Antibody variants against a DksA C4-type domain-containing protein

Target, the DksA C4-type domain-containing protein from Methylophaga: MKASQTARLKLRCPIALGREHNITIPDGWFNLVFEMCEQIEDIAQQINLKKRQRMFLPRIVFIEEHMGRISCDVINSNQDIADIIKKAQMDSVKRCMYCGDTANQFRQGRYLVTCCAKHRRGILG

Starting antibody Fv, with heavy and light chains each numbered sequentially: VH: QVQLVQSGAEVKKPGASVKVSCKAFGYTDTFGYVHWVRQAPGQGLEWVGWISLRSGDTRYAQKFQGRVTMTRDTSISTAYMELSRLRSDDTAVYYCARPREFRRSIFGSWGQGTMVTVSS VL: DIQMTQSPSSVSASVGDRVTIACQASQYIDTHLNWYQQRPGKAPQLLIYKASNLQSGVPSRFSGSGSGTDFTLTINSLQPEDFATYYCQQGWNPPWTFGGGTKLEIK

Co-folded model of the target and the binder:
């Protein structure tokens, strides 16, 4: 993830990404992750309107790739946030990790990878 | 695939209240939000507010604060909007809408509308 | 509140024409601009979300562009079913606000 992309994401998500976090994602999933984080931020801002202490606000701890899909952990999560993460995970298995184009999951050894036909040929090559 | 079916037209006198319903059919309707948007005859669209079907949490546009109450009944996947102390300028079609993919800022699917006429 | 200004308020065009509708926000909204089509007597329908993304089922003759404060909806090769009113709406900060609408009429 490029430094400019990280800056844009943190600017849009001041509550959800306002503390230390680790985002290590394939380049092809940036748009999916950006949309997921915006949706989590919307929930966090609604909670903040109730004037709760900041220790109770949702905060993203990490976002990473695991077995060809998005994996995300959030402190002070709730069911709305869990549904947002699940949707992003389900979308990520259909998007190429390298370019974001429509893709399928494939087994590579003990791992699952999600890639389009073009990038799959590069892996098999 | 979410379908929204609203209650029928209402005719009210000034000072009365109206309660419009919006029933959701489809997947995950207990996990979403319902917006209310109105449109006076020959006019544009105006956001009234939203309610979470899961929590019952609401947000109202400032213009309607104190006159609008949004509720829901999760057992029948139905949201309600009640507008009190009606005036003639409340005459409008009232639409419910659901977000696109959890985005409360994008009105993904719309009900057919409920005409509310306020006349003396 | 973020004010949305649409232009023109109406336009007359023929089947096959290309039409461009403009929308301007009173403040920066990144790409959080949505477009809706409303046919007479019908509820609005989502056309484009986040400036340039086509909603499922929307024909490719519709396109959107812009960021910041200035946005455009373009309809290429107008069809008879495209004669309707079009609204933009900002999704940056509540309250969610709409443009005044653009009525597209057959010439």

All structures and binding effects described here are computed predictions, not experimental measurements.

1. The first candidate is light H32Y, replacing a histidine that hydrogen-bonds to target E38. Introduced into the binder, the edit lowers predicted affinity. No reliable binding geometry emerges, so a poorer fit of the larger ring is only a conjecture. The starting design remains the baseline.

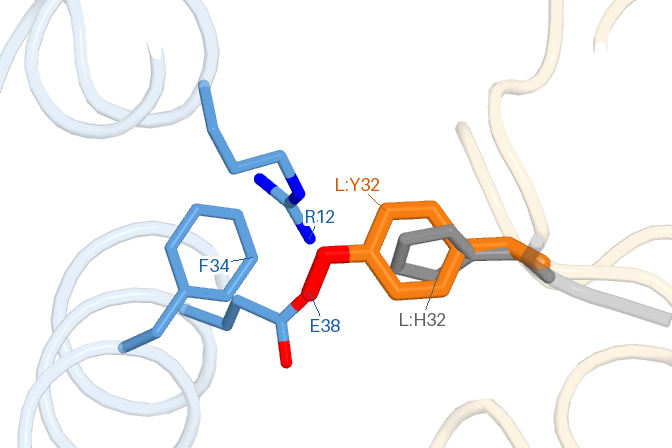
Light H32Y, old side chain gray and new orange, with target R12, F34 and E38 in blue. Each close-up shows one of several predicted models, with close polar atoms joined by dashes; the text counts only contacts that most of the models share.

2. Heavy R104L changes a CDR-H3 arginine that lies against target D42 and hydrogen-bonds to its backbone and to target Q46. Judged against the baseline, this candidate's modeled hold is far firmer, and it becomes the baseline. Leucine packs against target D42 and I43, its backbone hydrogen-bonding to D42. Heavy F31 also reaches I43, and heavy W50 gains a hydrogen bond to Q46. A nonpolar side chain probably suits the hydrophobic patch at I43 better than a charged one.

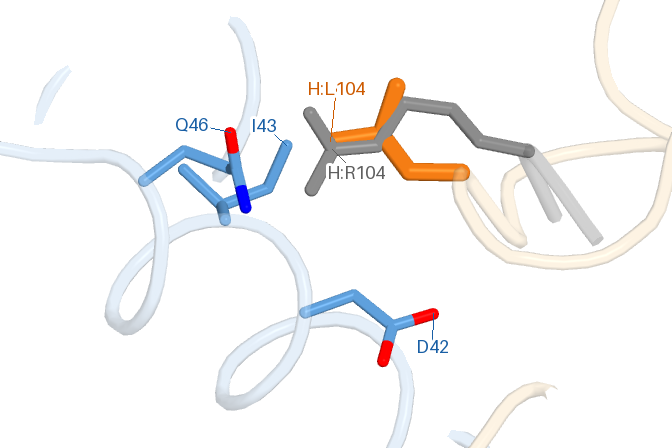
Heavy R104L with target D42, I43 and Q46.

3. Heavy R103H replaces an arginine that forms salt bridges with target E35, E38 and D42 and rests against Q39, while lying near the positive target R12. The predicted verdict on binding is favorable, and the edit is carried forward. Histidine packs against E35 and hydrogen-bonds to Q39. A compact, largely neutral ring may fit here while easing repulsion from R12, outweighing the lost salt bridges.

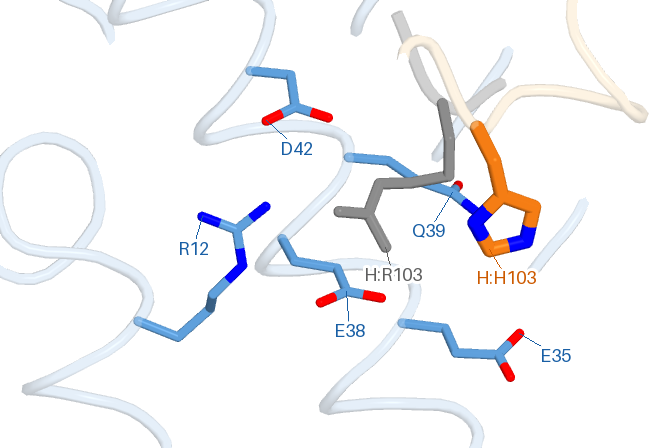
Heavy R103H with target R12, E35, E38, Q39 and D42.

4. Heavy H103D puts aspartate in place of that histidine, beside target E35 and Q39. As modeled, it appears to impair binding severely, and histidine stays. The complex cannot be placed with confidence, but a carboxylate would plausibly be repelled by target E35, E38 and D42.

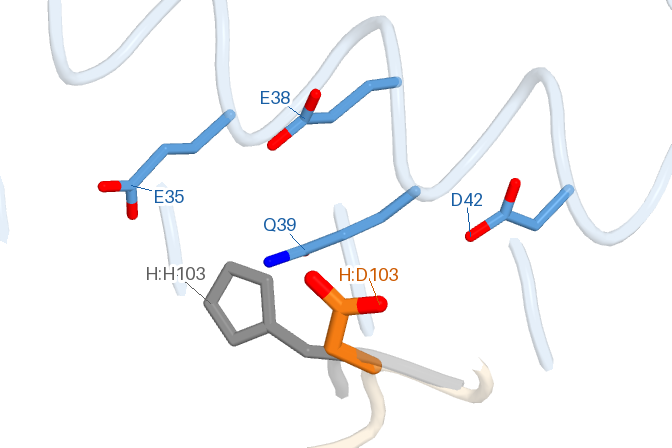
Heavy H103D, laid onto the baseline's pose, with target E35, E38, Q39 and D42.

5. Light D30Y/H32Y alters CDR-L1, where the aspartate forms a salt bridge with target R8 and the histidine now hydrogen-bonds to target R12 and E38, packing against both and F34. The pair is expected to weaken the complex and is set aside. Light Y30 only grazes target L11, while light Y32 keeps the hydrogen bonds without the packing. The lost ion pair and the looser fit could both contribute.

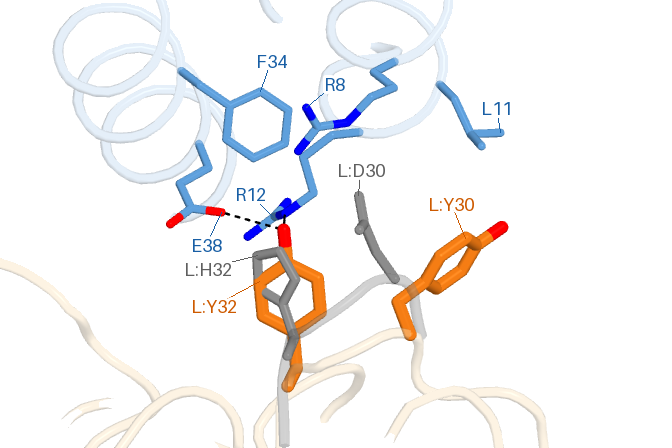
Light D30Y/H32Y with target R8, L11, R12, F34 and E38.

6. Heavy H103K exchanges the ring contacting target E35 and Q39 for a flexible cation. The edit gives a lower computed affinity, so the baseline stands. Lysine scarcely meets either residue, and light H32 loses contact with target R12. Positive charge alone seems no substitute for the ring's fit, even on an acidic surface.

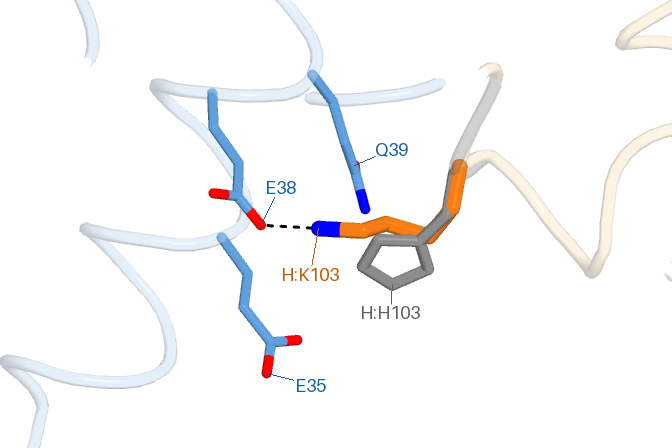
Heavy H103K with target E35, E38 and Q39.

7. Heavy D57E lengthens a CDR-H2 aspartate that packs and forms a salt bridge with target K50. Compared with the baseline, the predicted hold is about the same, and the edit is not adopted. Glutamate finds no lasting partner, while heavy Y33 gains a hydrogen bond and packing with target D80, which may offset the loss.

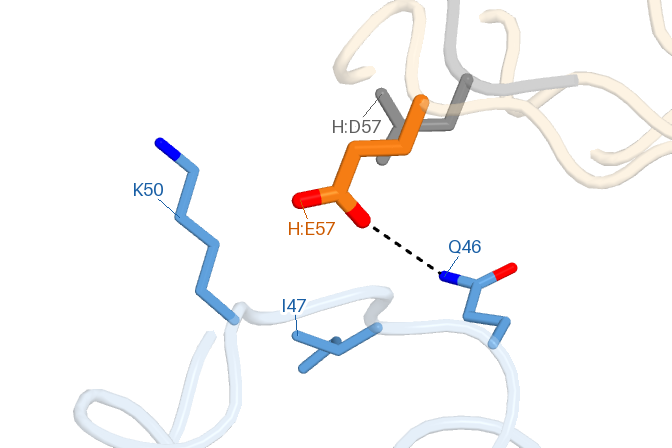
Heavy D57E with target Q46, I47 and K50.

8. Heavy R54L removes a CDR-H2 arginine that lies against target Q79 and forms salt bridges with D80 and D83. Here the computed binding verdict is unfavorable, and arginine is retained. Leucine still touches Q79 but cannot pair with the carboxylates, which likely explains the cost.

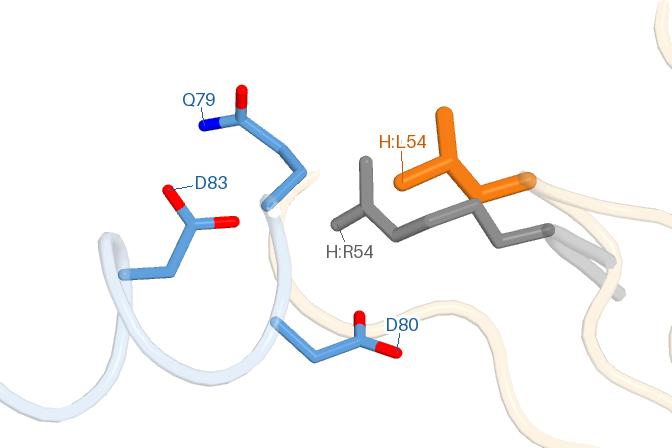
Heavy R54L with target Q79, D80 and D83.

9. Heavy E101Y/light H32Y replaces a CDR-H3 glutamate that just brushes target K87, along with the histidine contacting target R12, F34 and E38. In the model, the combination appears to impair binding greatly, and it is dropped. Heavy Y101 makes no persistent contact, and light Y32 keeps R12 and E38 but loses F34. These modest changes do not explain so large a decline.

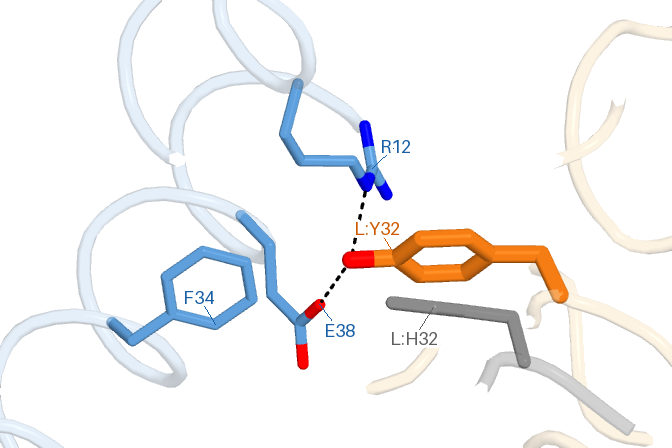
Light H32Y with target R12, F34 and E38.

10. Heavy Y33E/T58V changes a CDR-H1 tyrosine resting on target I43 and a CDR-H2 threonine whose backbone hydrogen-bonds to target Q46. The edits are expected to weaken the complex greatly, and neither is kept. Both new residues lack stable target contacts, and the antibody sits differently. Trading an aromatic ring for an acid near I43 may be responsible, but its effect is not isolated.

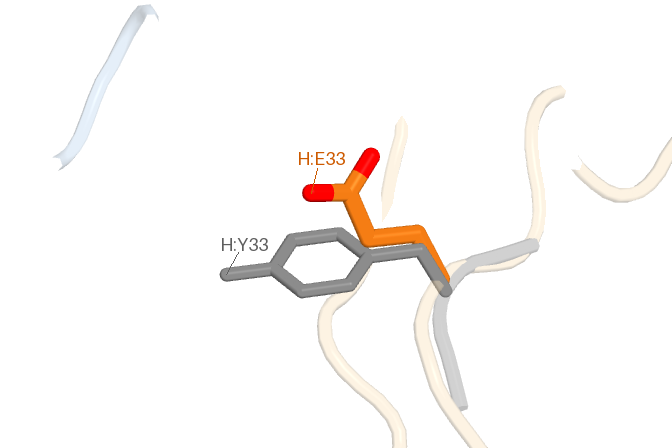
Heavy Y33E, with the old binder laid onto the new pose and no target residue close enough to draw.

11. Heavy D57Y substitutes an aromatic ring for the aspartate paired with target K50. Once it is introduced, predicted affinity is severely compromised, and the baseline is unchanged. No dependable pose is available to interpret. Since glutamate loses the same salt bridge and is tolerated, tyrosine's bulk or lack of negative charge is a likelier cause than that loss alone.

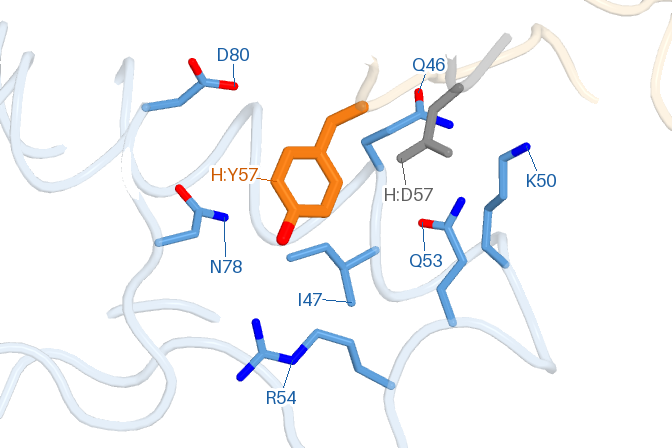
Heavy D57Y with target Q46, I47, K50, Q53, R54, N78 and D80.

12. Heavy V34I/light P94A edits CDR-H1 and CDR-L3 residues that make no consistent contact with the target. Set against the baseline, the modeled hold is firmer, and both edits are carried forward. Heavy I34 still has no target partner, but the backbone of light A94 hydrogen-bonds to target Q45, and heavy Y33 shifts from target I43 to D80. Removing proline frees a backbone amide and may relax the loop, although either edit could supply the gain.

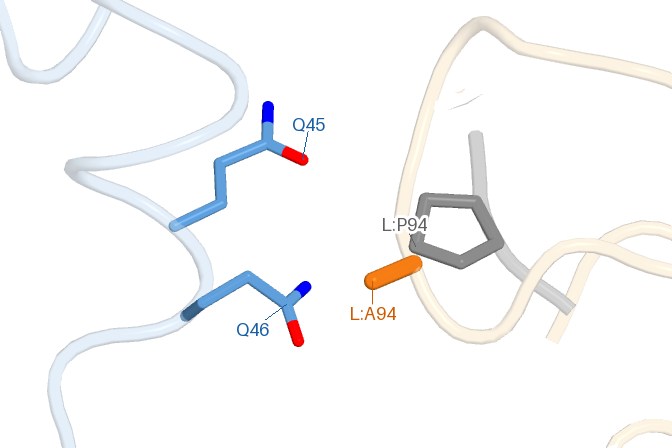
Light P94A with target Q45 and Q46.

13. Heavy F31G removes a CDR-H1 ring that lies against target I43 and D80. The predicted verdict is strongly unfavorable for binding, so phenylalanine remains. Glycine makes no lasting contact, probably leaving the hydrophobic patch less covered and the loop more mobile.

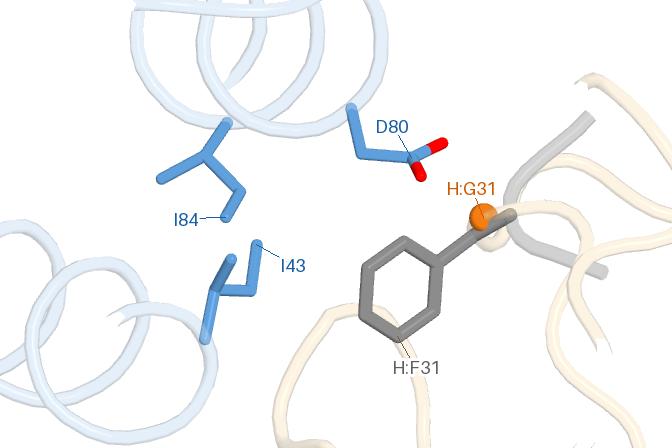
Heavy F31G with target I43, D80 and I84.

14. Heavy F102N/L104K makes CDR-H3 more polar, replacing a phenylalanine set among target Q39, D83, I84 and K87 and the leucine on target D42 and I43. Modeled together, the edits appear to impair binding severely and are discarded. No trustworthy arrangement of the complex is found. Lost nonpolar packing is a reasonable inference, with each edit's share unknown.

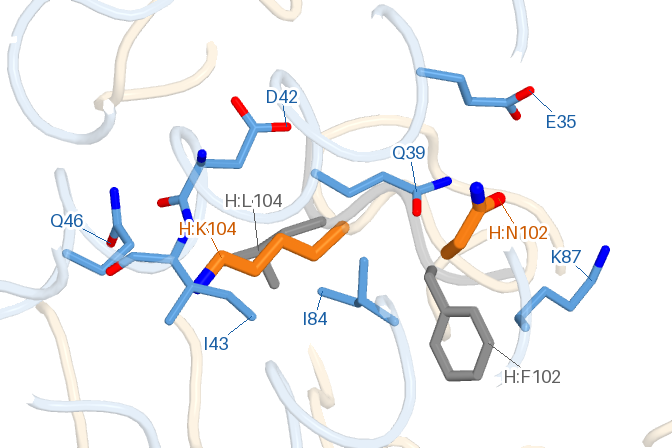
Heavy F102N/L104K, laid onto the baseline's pose, with target E35, Q39, D42, I43, Q46, I84 and K87.

15. Heavy H103Q replaces the histidine, which now packs against and hydrogen-bonds to both target E35 and Q39. This edit is expected to weaken the complex and is not retained. Glutamine only skims target E38, Q39 and D42, and heavy F31 loses target I43. A flexible amide apparently cannot position its polar groups as well as the rigid ring does.

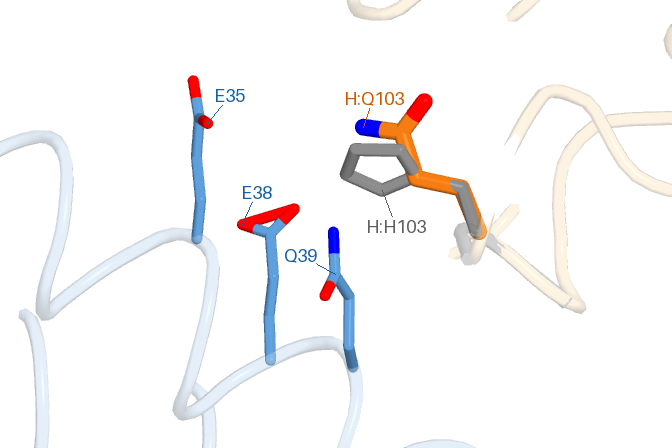
Heavy H103Q with target E35, E38 and Q39.

16. Heavy F102G/light H32S removes the ring packed among target Q39, D83, I84 and K87, and the one contacting target R12, F34 and E38. Together the edits give a much lower computed affinity, leaving the baseline in place. Glycine hardly reaches Q39, and serine makes only glancing contact with R12 and E38. Both residues are probably too small to fill their sites, though their effects cannot be separated.

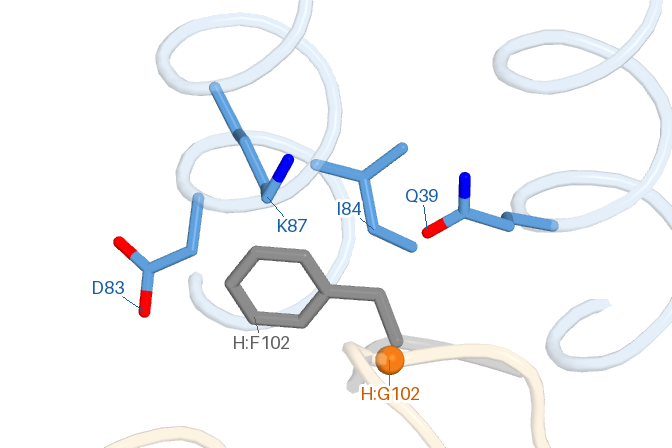
Heavy F102G with target Q39, D83, I84 and K87.

17. Light D30W replaces the aspartate that forms a salt bridge with target R8. Relative to the baseline, the predicted hold is far looser, and aspartate stays. Tryptophan lies against R8 without balancing its charge, light Y28 loses target L11, and heavy S105 loses its hydrogen bond to target D42. New contacts elsewhere do not compensate, suggesting that this position prefers a small acid to a bulky ring.

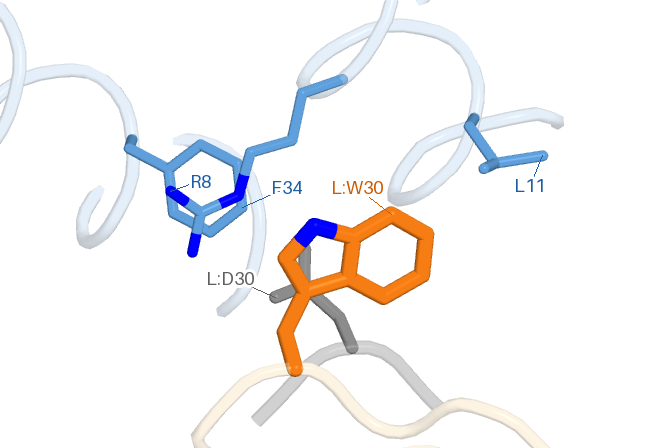
Light D30W with target R8, L11 and F34.

The best design is candidate 12, which carries heavy V34I/R103H/R104L and light P94A and is predicted to bind far better than the start: VH: QVQLVQSGAEVKKPGASVKVSCKAFGYTDTFGYIHWVRQAPGQGLEWVGWISLRSGDTRYAQKFQGRVTMTRDTSISTAYMELSRLRSDDTAVYYCARPREFHLSIFGSWGQGTMVTVSS VL: DIQMTQSPSSVSASVGDRVTIACQASQYIDTHLNWYQQRPGKAPQLLIYKASNLQSGVPSRFSGSGSGTDFTLTINSLQPEDFATYYCQQGWNAPWTFGGGTKLEIK

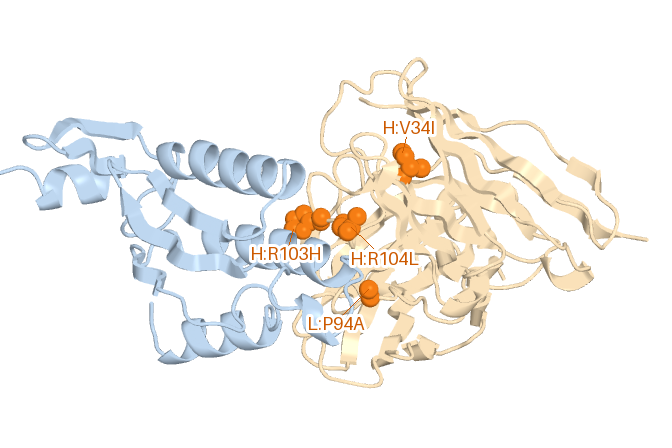
The whole final complex, target pale blue and binder pale orange, with side chains that differ from the start as orange spheres.

Against this largely helical site, the predictions favor nonpolar packing supported by well-placed polar groups. Heavy F31 and L104 cover target I43, and heavy F102, changed only in paired edits, covers target I84. Histidine is the preferred residue among those tried at heavy 103, facing target E35 and Q39, and at light 32, facing target R12 and E38. Charge is favored where it has a specific partner, with heavy R54 against target D80 and D83 and light D30 against target R8. Heavy 57 accepts either acid, and heavy I34 and light A94 are favored as a pair.

The predictions argue against stripping away the phenylalanine rings, placing large aromatics at light 30, light 32 or heavy 57, and putting fully charged side chains at heavy 103 or 104, however inviting the nearby target acids make a cation look.